Supplementary note: sequence changes in a nanobody directed at an XRE family transcriptional regulator

The target was an XRE family transcriptional regulator from Streptosporangiaceae, possibly a single domain of the full protein, and the binder was a nanobody (VHH), numbered sequentially along its chain.

Target sequence: MPPRRVTGDPSPTPLSDCIREHIEDQGISIRTLALRSESATTGQRLTAQWITDVLSGRVPRMPDMWRLEALAAGLGRDPDSVKAMAITQWIGWDVVDVPVGGGERLIFRVPKGYTPEQSSHLADELKKMIDSAGDQPDSDGQ

Starting nanobody, the initial reference: QVQLVESGGGLVQAGGSLRLSCAASGSLFNVKFAGWYRQAPGKQRELVAAILNGGIFVYADSVKGRFTLSRDNAKNTVYLQMNSLKPEDTAVYYCNVQNEKSYWGQGTQVTVSS

Predicted complex (target, then binder):
Amino acid sequence: MPPRRVTGDPSPTPLSDCIREHIEDQGISIRTLALRSESATTGQRLTAQWITDVLSGRVPRMPDMWRLEALAAGLGRDPDSVKAMAITQWIGWDVVDVPVGGGERLIFRVPKGYTPEQSSHLADELKKMIDSAGDQPDSDGQ
Amino acid sequence: QVQLVESGGGLVQAGGSLRLSCAASGSLFNVKFAGWYRQAPGKQRELVAAILNGGIFVYADSVKGRFTLSRDNAKNTVYLQMNSLKPEDTAVYYCNVQNEKSYWGQGTQVTVSS
Repeated sequence: MPPRRVTGDPSPTPLSDCIREHIEDQGISIRTLALRSESATTGQRLTAQWITDVLSGRVPRMPDMWRLEALAAGLGRDPDSVKAMAITQWIGWDVVDVPVGGGERLIFRVPKGYTPEQSSHLADELKKMIDSAGDQPDSDGQ
Repeated sequence: QVQLVESGGGLVQAGGSLRLSCAASGSLFNVKFAGWYRQAPGKQRELVAAILNGGIFVYADSVKGRFTLSRDNAKNTVYLQMNSLKPEDTAVYYCNVQNEKSYWGQGTQVTVSS
């Protein structure tokens, strides 16, 4: 039982979660992900051991930029997105309260240092995802 | 083809706890959104909690501090731990997962009695 989690708090390890989800979704090994994880800037490639260490919580400091770039390449994700997850995982996060229509409010957990502009962007992105969910759940027979 | 199967709903007294599960059958790739909505009789469906791209968690203000979203990637399952339940939490809870498509579960009833 991790002592860092309290009732109601989300997972503090978004990059590790992202890596696990990717490996499972793609049906690949950690070794395969490592082979795909090469920094375009430096040409350096991650090792399977380092990825394992991330997943096991054995990387105590925020990774160097080349490692985040390499991970982004291996995951097929935008490097800025991977960097944001890493900041949350090693630096921490803030709670941002965002109003939505109808008097409702949403509580986001975002990387530390998010500006009001970045937080507003997150709310816009969430609205797109809510709109893309479509109408009623599968009971509608469409 | 992907199906989402929800479980864990039921009748519980106020102050009690339930854990909802949403298991995906089949492979899902590039998941952008995984979360829970709820709908009470006569009300519109509302977002309860979700995990977004970038590992960002979002919660409705009404459930903050009481509900925790988590996932078990080995089981391809998303959980909603619901503590300190109130009668106002009574609703049908729906799992929603999105990639290029949007997938819904069948819904599971949660009823909180006083």

Structures and outcomes alike were computed, not measured: the effect of each change was inferred from how favorably a structure prediction model judged the interface.

Variant 1. The change was I56E, in CDR2 of the nanobody. In the reference, I56 packed against L122, a leucine on a helix of the target. The way we see it, I56E is predicted to be a loss for binding, and the reference was kept. The model did not settle on a reliable placement for the variant, so no new contacts could be read. A plausible reason is that glutamate put a negative charge where an oily side chain had rested against leucine.

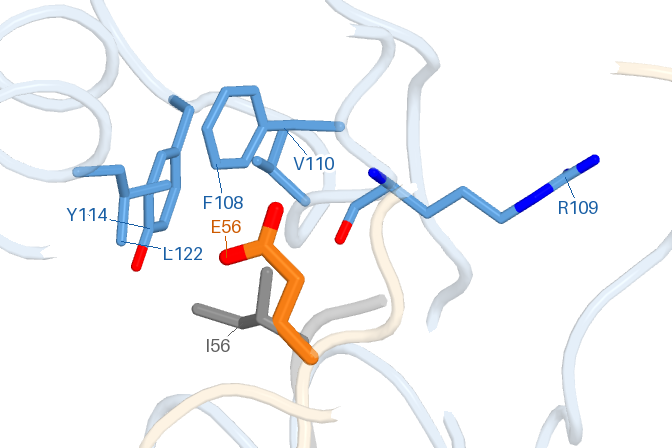
Close-up of I56E laid onto the earlier design's pose, with the old side chain in gray, the new one in orange and target residues F108, R109, V110, Y114 and L122 in blue. Each close-up shows one of several predicted models, with close polar atoms joined by dashes; the text counts only contacts that most of the models share.

Variant 2. Two changes were made together: F57Q in CDR2 and S102M in CDR3. F57 had packed on the target's P10 and paired backbone to backbone with R109, while the side chain of S102 had hydrogen-bonded to the backbone of A133 and rested against that residue. With F57Q and S102M, the binder was expected to bind less tightly, and neither change was carried forward. The interface was not predicted with confidence. Q57 gave up an aromatic surface and M102 gave up a hydroxyl group, but this pair alone could not show which mattered.

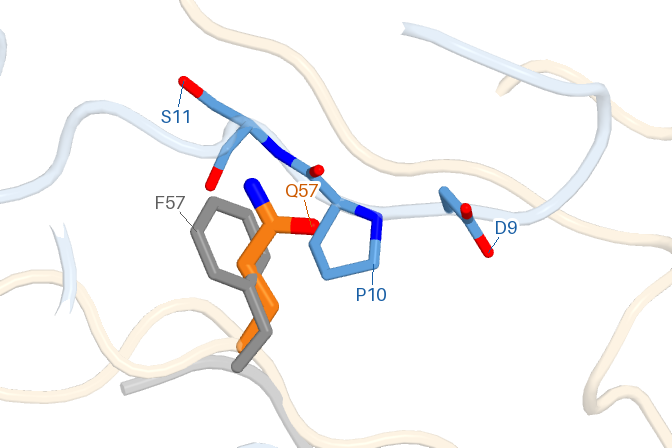
Close-up of F57Q laid onto the earlier design's pose, with target residues D9, P10 and S11.

Variant 3. The changes were N30D in CDR1 and G55I in CDR2. Neither N30 nor G55 had a steady contact with the target in the reference. Taken together, N30D and G55I appeared to disfavor binding in the prediction, so the reference stood. No dependable set of contacts emerged for D30 or I55. Because the original residues had touched nothing consistently, the contacts did not explain the result, nor did they separate the added charge at position 30 from the added bulk at position 55.

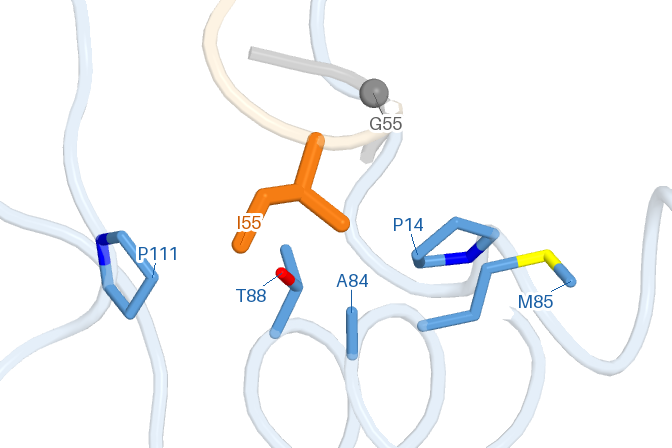
Close-up of G55I, with target residues P14, A84, M85, T88 and P111.

Variant 4. The single change was G54Y, in CDR2. G54 had only grazed S81 of the target. From what the model says, G54Y likely diminishes binding, and glycine was retained in the reference. The position of Y54 against the target could not be trusted, so any contacts it made remain unknown. Glycine has no side chain beyond a hydrogen, and one possibility is that the large tyrosine ring was hard to accommodate so close to the target.

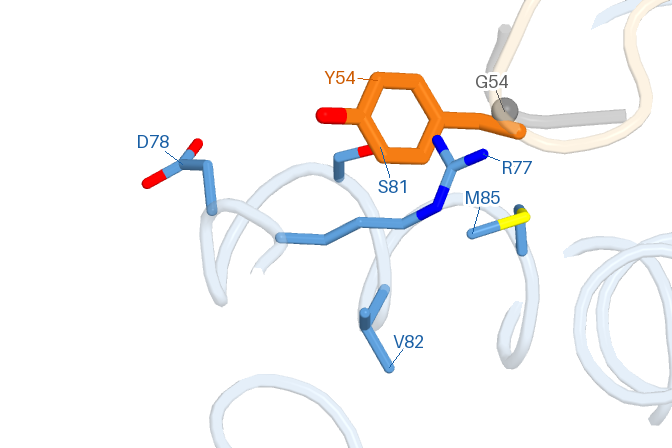
Close-up of G54Y laid onto the earlier design's pose, with target residues R77, D78, S81, V82 and M85.

Variant 5. The changes were F29R in CDR1 and Q98F in CDR3. F29 had no steady contact with the target, whereas the side chain of Q98 had hydrogen-bonded to the backbone of M129. The way we see it, F29R with Q98F is predicted to be a loss for binding, and both were dropped. The model offered no trustworthy arrangement of the new residues. A phenylalanine side chain cannot form the hydrogen bond that glutamine had made, which may have contributed, although the effect of F29R was not isolated.

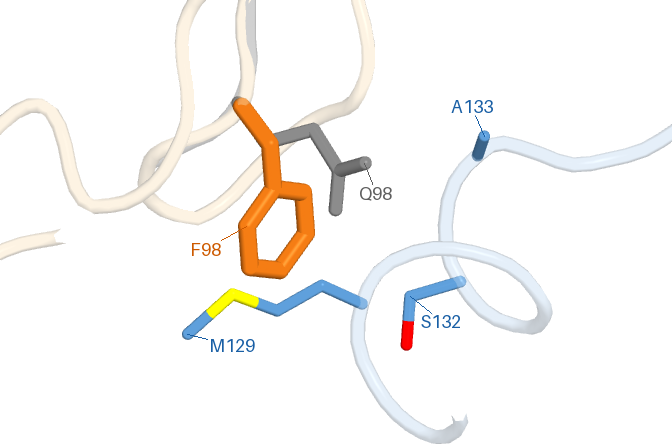
Close-up of Q98F laid onto the earlier design's pose, with target residues M129, S132 and A133.

Variant 6. Two neighboring CDR2 residues were changed, F57N and V58M. F57 had packed on P10 and paired through its backbone with R109. V58 had packed on L106, F108 and L126, an oily patch of the target. With F57N and V58M, the binder was expected to bind less tightly, and the reference again remained unchanged. New contacts could not be assigned with any certainty. Asparagine is smaller and more polar than phenylalanine, and methionine is longer than valine; either difference could have disturbed the fit, and the pair did not distinguish them.

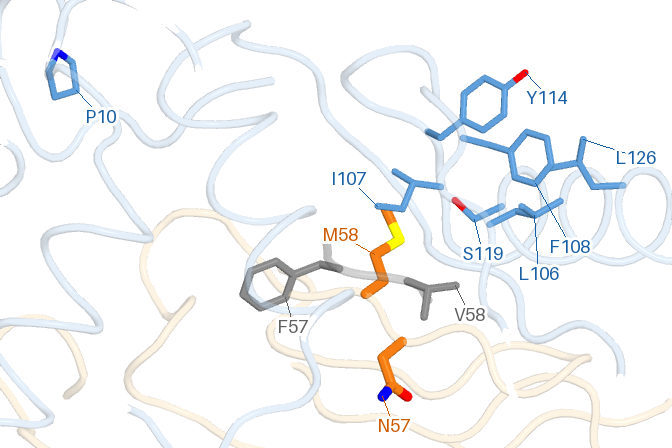
Close-up of V58M and F57N, with target residues P10, L106, I107, F108, Y114, S119 and L126.

Variant 7. The change was Q98R, in CDR3. In the reference, the side chain of Q98 had hydrogen-bonded to the backbone of the target's M129. Taken on its own, Q98R appeared to disfavor binding in the prediction, and Q98 was kept. The variant's interface was too uncertain for contacts to be described. Arginine can still form hydrogen bonds, so losing that ability is not a sufficient explanation here. Its greater size or its positive charge may have suited the site less well than the neutral glutamine.

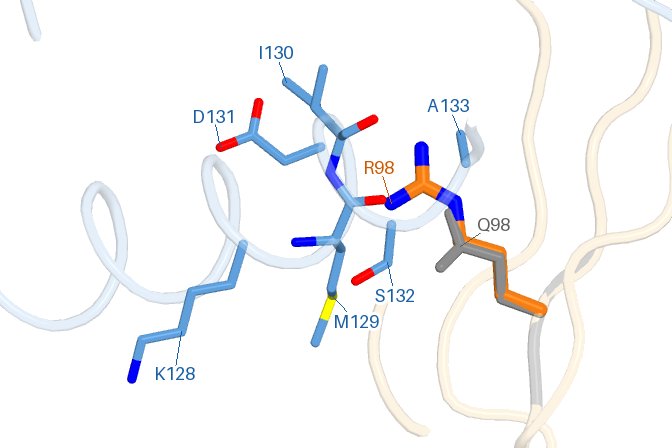
Close-up of Q98R laid onto the earlier design's pose, with target residues K128, M129, I130, D131, S132 and A133.

Variant 8. S102M, in CDR3, was made alone. The side chain of S102 had hydrogen-bonded to the backbone of A133 on the target and had also packed against A133. From what the model says, S102M likely diminishes binding, and the serine stayed in the reference. Where M102 would sit was left unresolved. Methionine is bulkier than serine and lacks its hydroxyl group, so it could not preserve the same side-chain hydrogen bond. This variant also showed that S102M was predicted to be unfavorable without F57Q beside it.

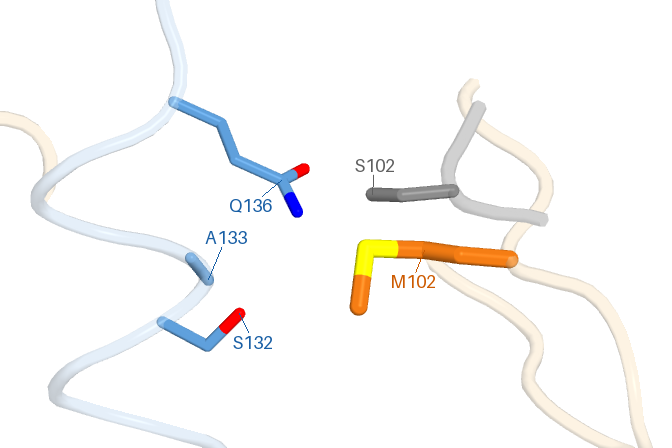
Close-up of S102M, with target residues S132, A133 and Q136.

Variant 9. The changes were I56V and Y59P, both in CDR2. I56 had packed on L122, and Y59 had paired backbone to backbone with I107, on a strand of the target. The way we see it, I56V with Y59P is predicted to be a loss for binding, and neither was retained. The model gave no firm view of the altered interface. Proline lacks a backbone N–H and is conformationally restricted, which might have upset the strand pairing, but the smaller valine at position 56 could not be excluded as a cause.

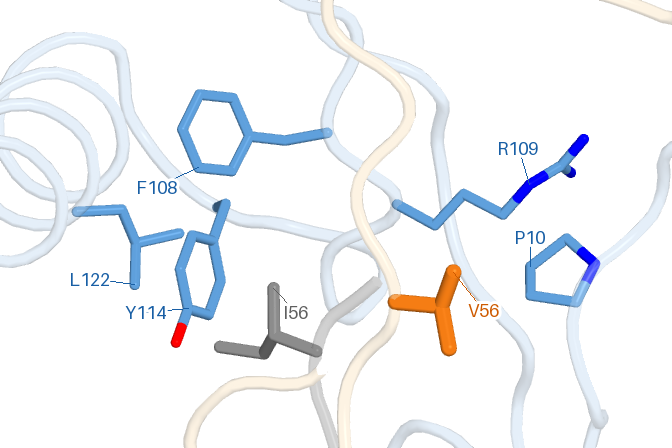
Close-up of I56V laid onto the earlier design's pose, with target residues P10, F108, R109, Y114 and L122.

Variant 10. The change was Y59W, in CDR2. Y59 had met the target through backbone pairing with I107, with no side-chain packing of note. With Y59W, the binder was expected to bind far more tightly, and Y59W was carried forward into a new reference. W59 kept the backbone pairing and added packing on I107 and R109. The pose shifted: the backbone of G55 now hydrogen-bonded to R109, while L52 lost its packing on L126. The larger aromatic surface of tryptophan probably helped to cover the strand.

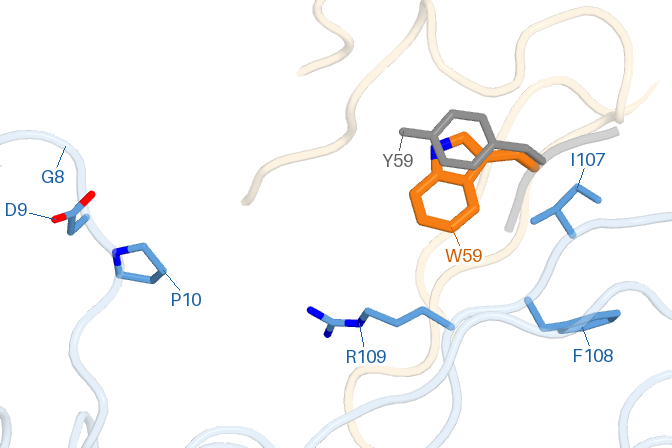
Close-up of Y59W, with target residues G8, D9, P10, I107, F108 and R109.

Variant 11. To the reference carrying W59 were added F29S in CDR1 and G55I in CDR2. F29 had no steady contact, and the backbone of G55 had hydrogen-bonded to the target's R109. Taken together, F29S and G55I appeared to favor binding in the prediction, a plain gain, and both joined the reference. S29 still touched nothing, whereas I55 packed on D80 and K83 in place of the earlier hydrogen bond. L52 regained its packing on L126, and R71 formed a salt bridge with D78. Added side-chain surface at position 55 may have helped, though the two changes were never separated. G55I had also appeared in an unfavorable pair, with N30D and before W59 was present, so its value may depend on context.

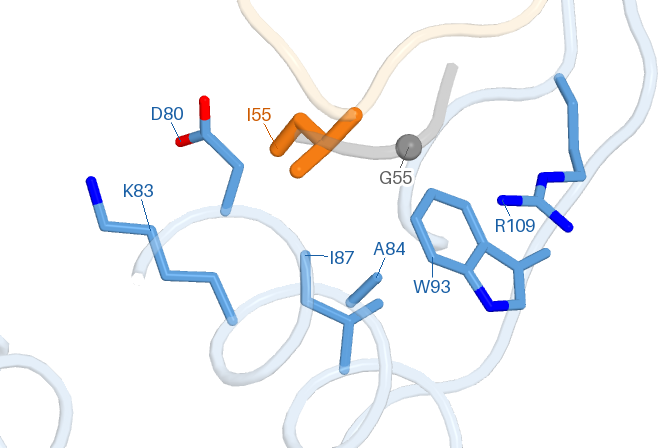
Close-up of G55I, with target residues D80, K83, A84, I87, W93 and R109.

Variant 12. The change was W59Y, which restored the starting residue at position 59 while S29 and I55 were kept. W59 had paired through its backbone with I107 and packed on I107 and R109. From what the model says, W59Y likely diminishes binding by a large margin, and tryptophan was kept in the reference. No contacts for Y59 could be stated with confidence. The result agreed with the earlier exchange in the opposite direction, and the smaller aromatic surface of tyrosine is a reasonable explanation for both.

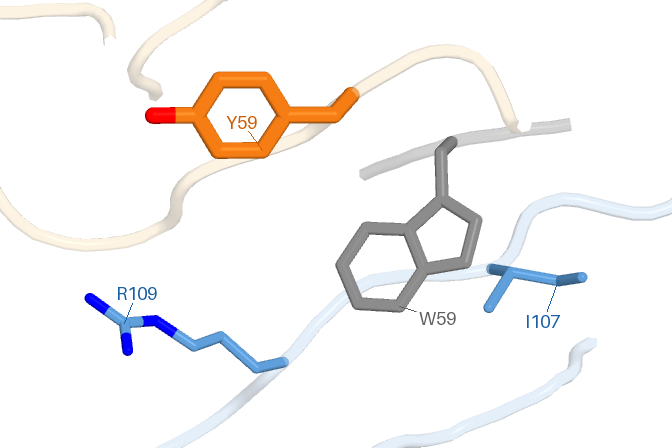
Close-up of W59Y, with target residues I107 and R109.

Variant 13. W59Y was combined with F33L, a change in CDR1. F33 had packed on L126 and M129 of a target helix, and W59 on I107 and R109. The way we see it, F33L with W59Y is predicted to be a large loss for binding, and both original residues stayed. The predicted complex was again too indefinite to describe contacts. W59Y alone had already been strongly unfavorable, so the result could be accounted for without F33L. Leucine lacks the aromatic ring of phenylalanine, but whether that mattered was left open.

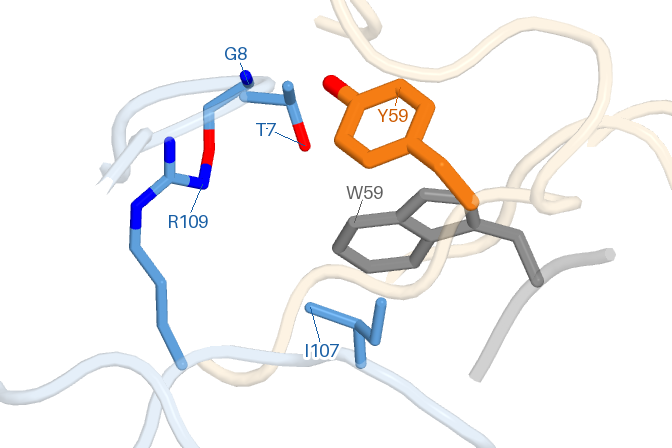
Close-up of W59Y, with target residues T7, G8, I107 and R109.

Variant 14. The change was L52Q, in CDR2. L52 had packed on E125 and L126, neighbors on a target helix. With L52Q, the binder was expected to bind far less tightly, and the leucine was retained in the reference. The contacts of Q52 could not be determined. Glutamine is close to leucine in size but polar, so the probable cost was the loss of an oily side chain against L126.

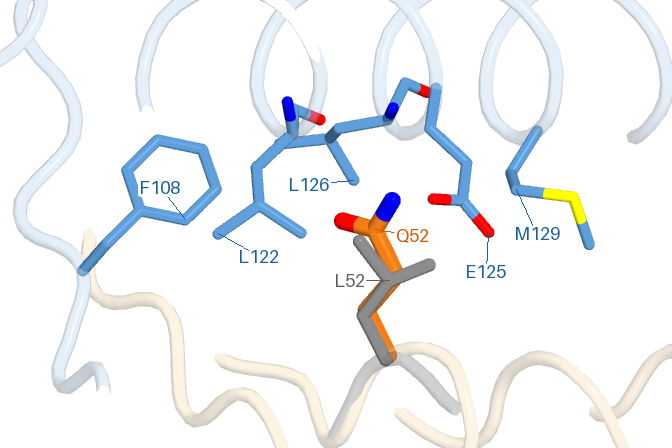
Close-up of L52Q laid onto the earlier design's pose, with target residues F108, L122, E125, L126 and M129.

Variant 15. The changes were I55V and I56L, adjacent in CDR2. I55 had packed on D80 and K83, and I56 on V110 and L122. Taken together, I55V and I56L appeared to disfavor binding strongly in the prediction, and neither was adopted. V55 kept K83 but lost D80; L56 kept L122 but lost V110. Elsewhere, L47 gained packing on I130, while Q39 lost a hydrogen bond to Q136 and W104 its packing on D135. Both replacements were still oily, so a poorer fit of shape is a possible cause, but these modest differences did not fully explain so large a drop.

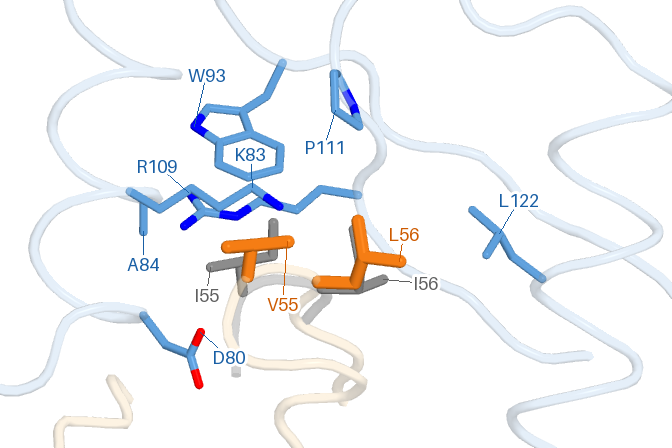
Close-up of I55V and I56L, with target residues D80, K83, A84, W93, R109, P111 and L122.

The best design was therefore the reference carrying F29S, G55I and Y59W. It was predicted to bind far better than the starting nanobody, with a confidently modelled interface.

Best design: QVQLVESGGGLVQAGGSLRLSCAASGSLSNVKFAGWYRQAPGKQRELVAAILNGIIFVWADSVKGRFTLSRDNAKNTVYLQMNSLKPEDTAVYYCNVQNEKSYWGQGTQVTVSS

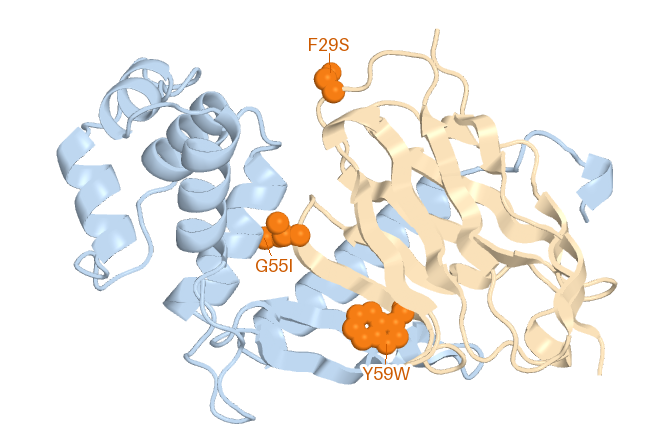
The whole complex of the best design, with the target in pale blue, the nanobody in pale orange and the side chains that differ from the start (F29S, G55I and Y59W) as orange spheres.

For this target, the predictions favor a nanobody that lays CDR2 along the strand containing I107 and R109 while covering the oily helix face around L122, L126 and M129. Position 59 gave the clearest lesson: tryptophan was preferred to tyrosine in both directions of exchange. Position 52 called for an oily side chain, since glutamine was strongly unfavorable. At position 56, isoleucine was the best residue tried; glutamate alone was unfavorable, while valine and leucine were tested only alongside other changes. Isoleucine at position 55 accompanied a gain once W59 was present, but its own share is unproven. Glycine at position 54 was better left without a bulky ring.

In CDR3, the predictions favor small, polar S102 beside A133 and neutral Q98 beside M129. Methionine at 102 and arginine at 98 were each unfavorable alone. F33, F57 and V58 also line the modelled interface, but their replacements were tried only in combinations, so keeping them is a cautious choice, not a demonstrated need. What to avoid, on this evidence, is charge or polarity against the leucine-rich helix face, extra bulk at positions 54 and 102, and any exchange of W59 for a smaller aromatic residue.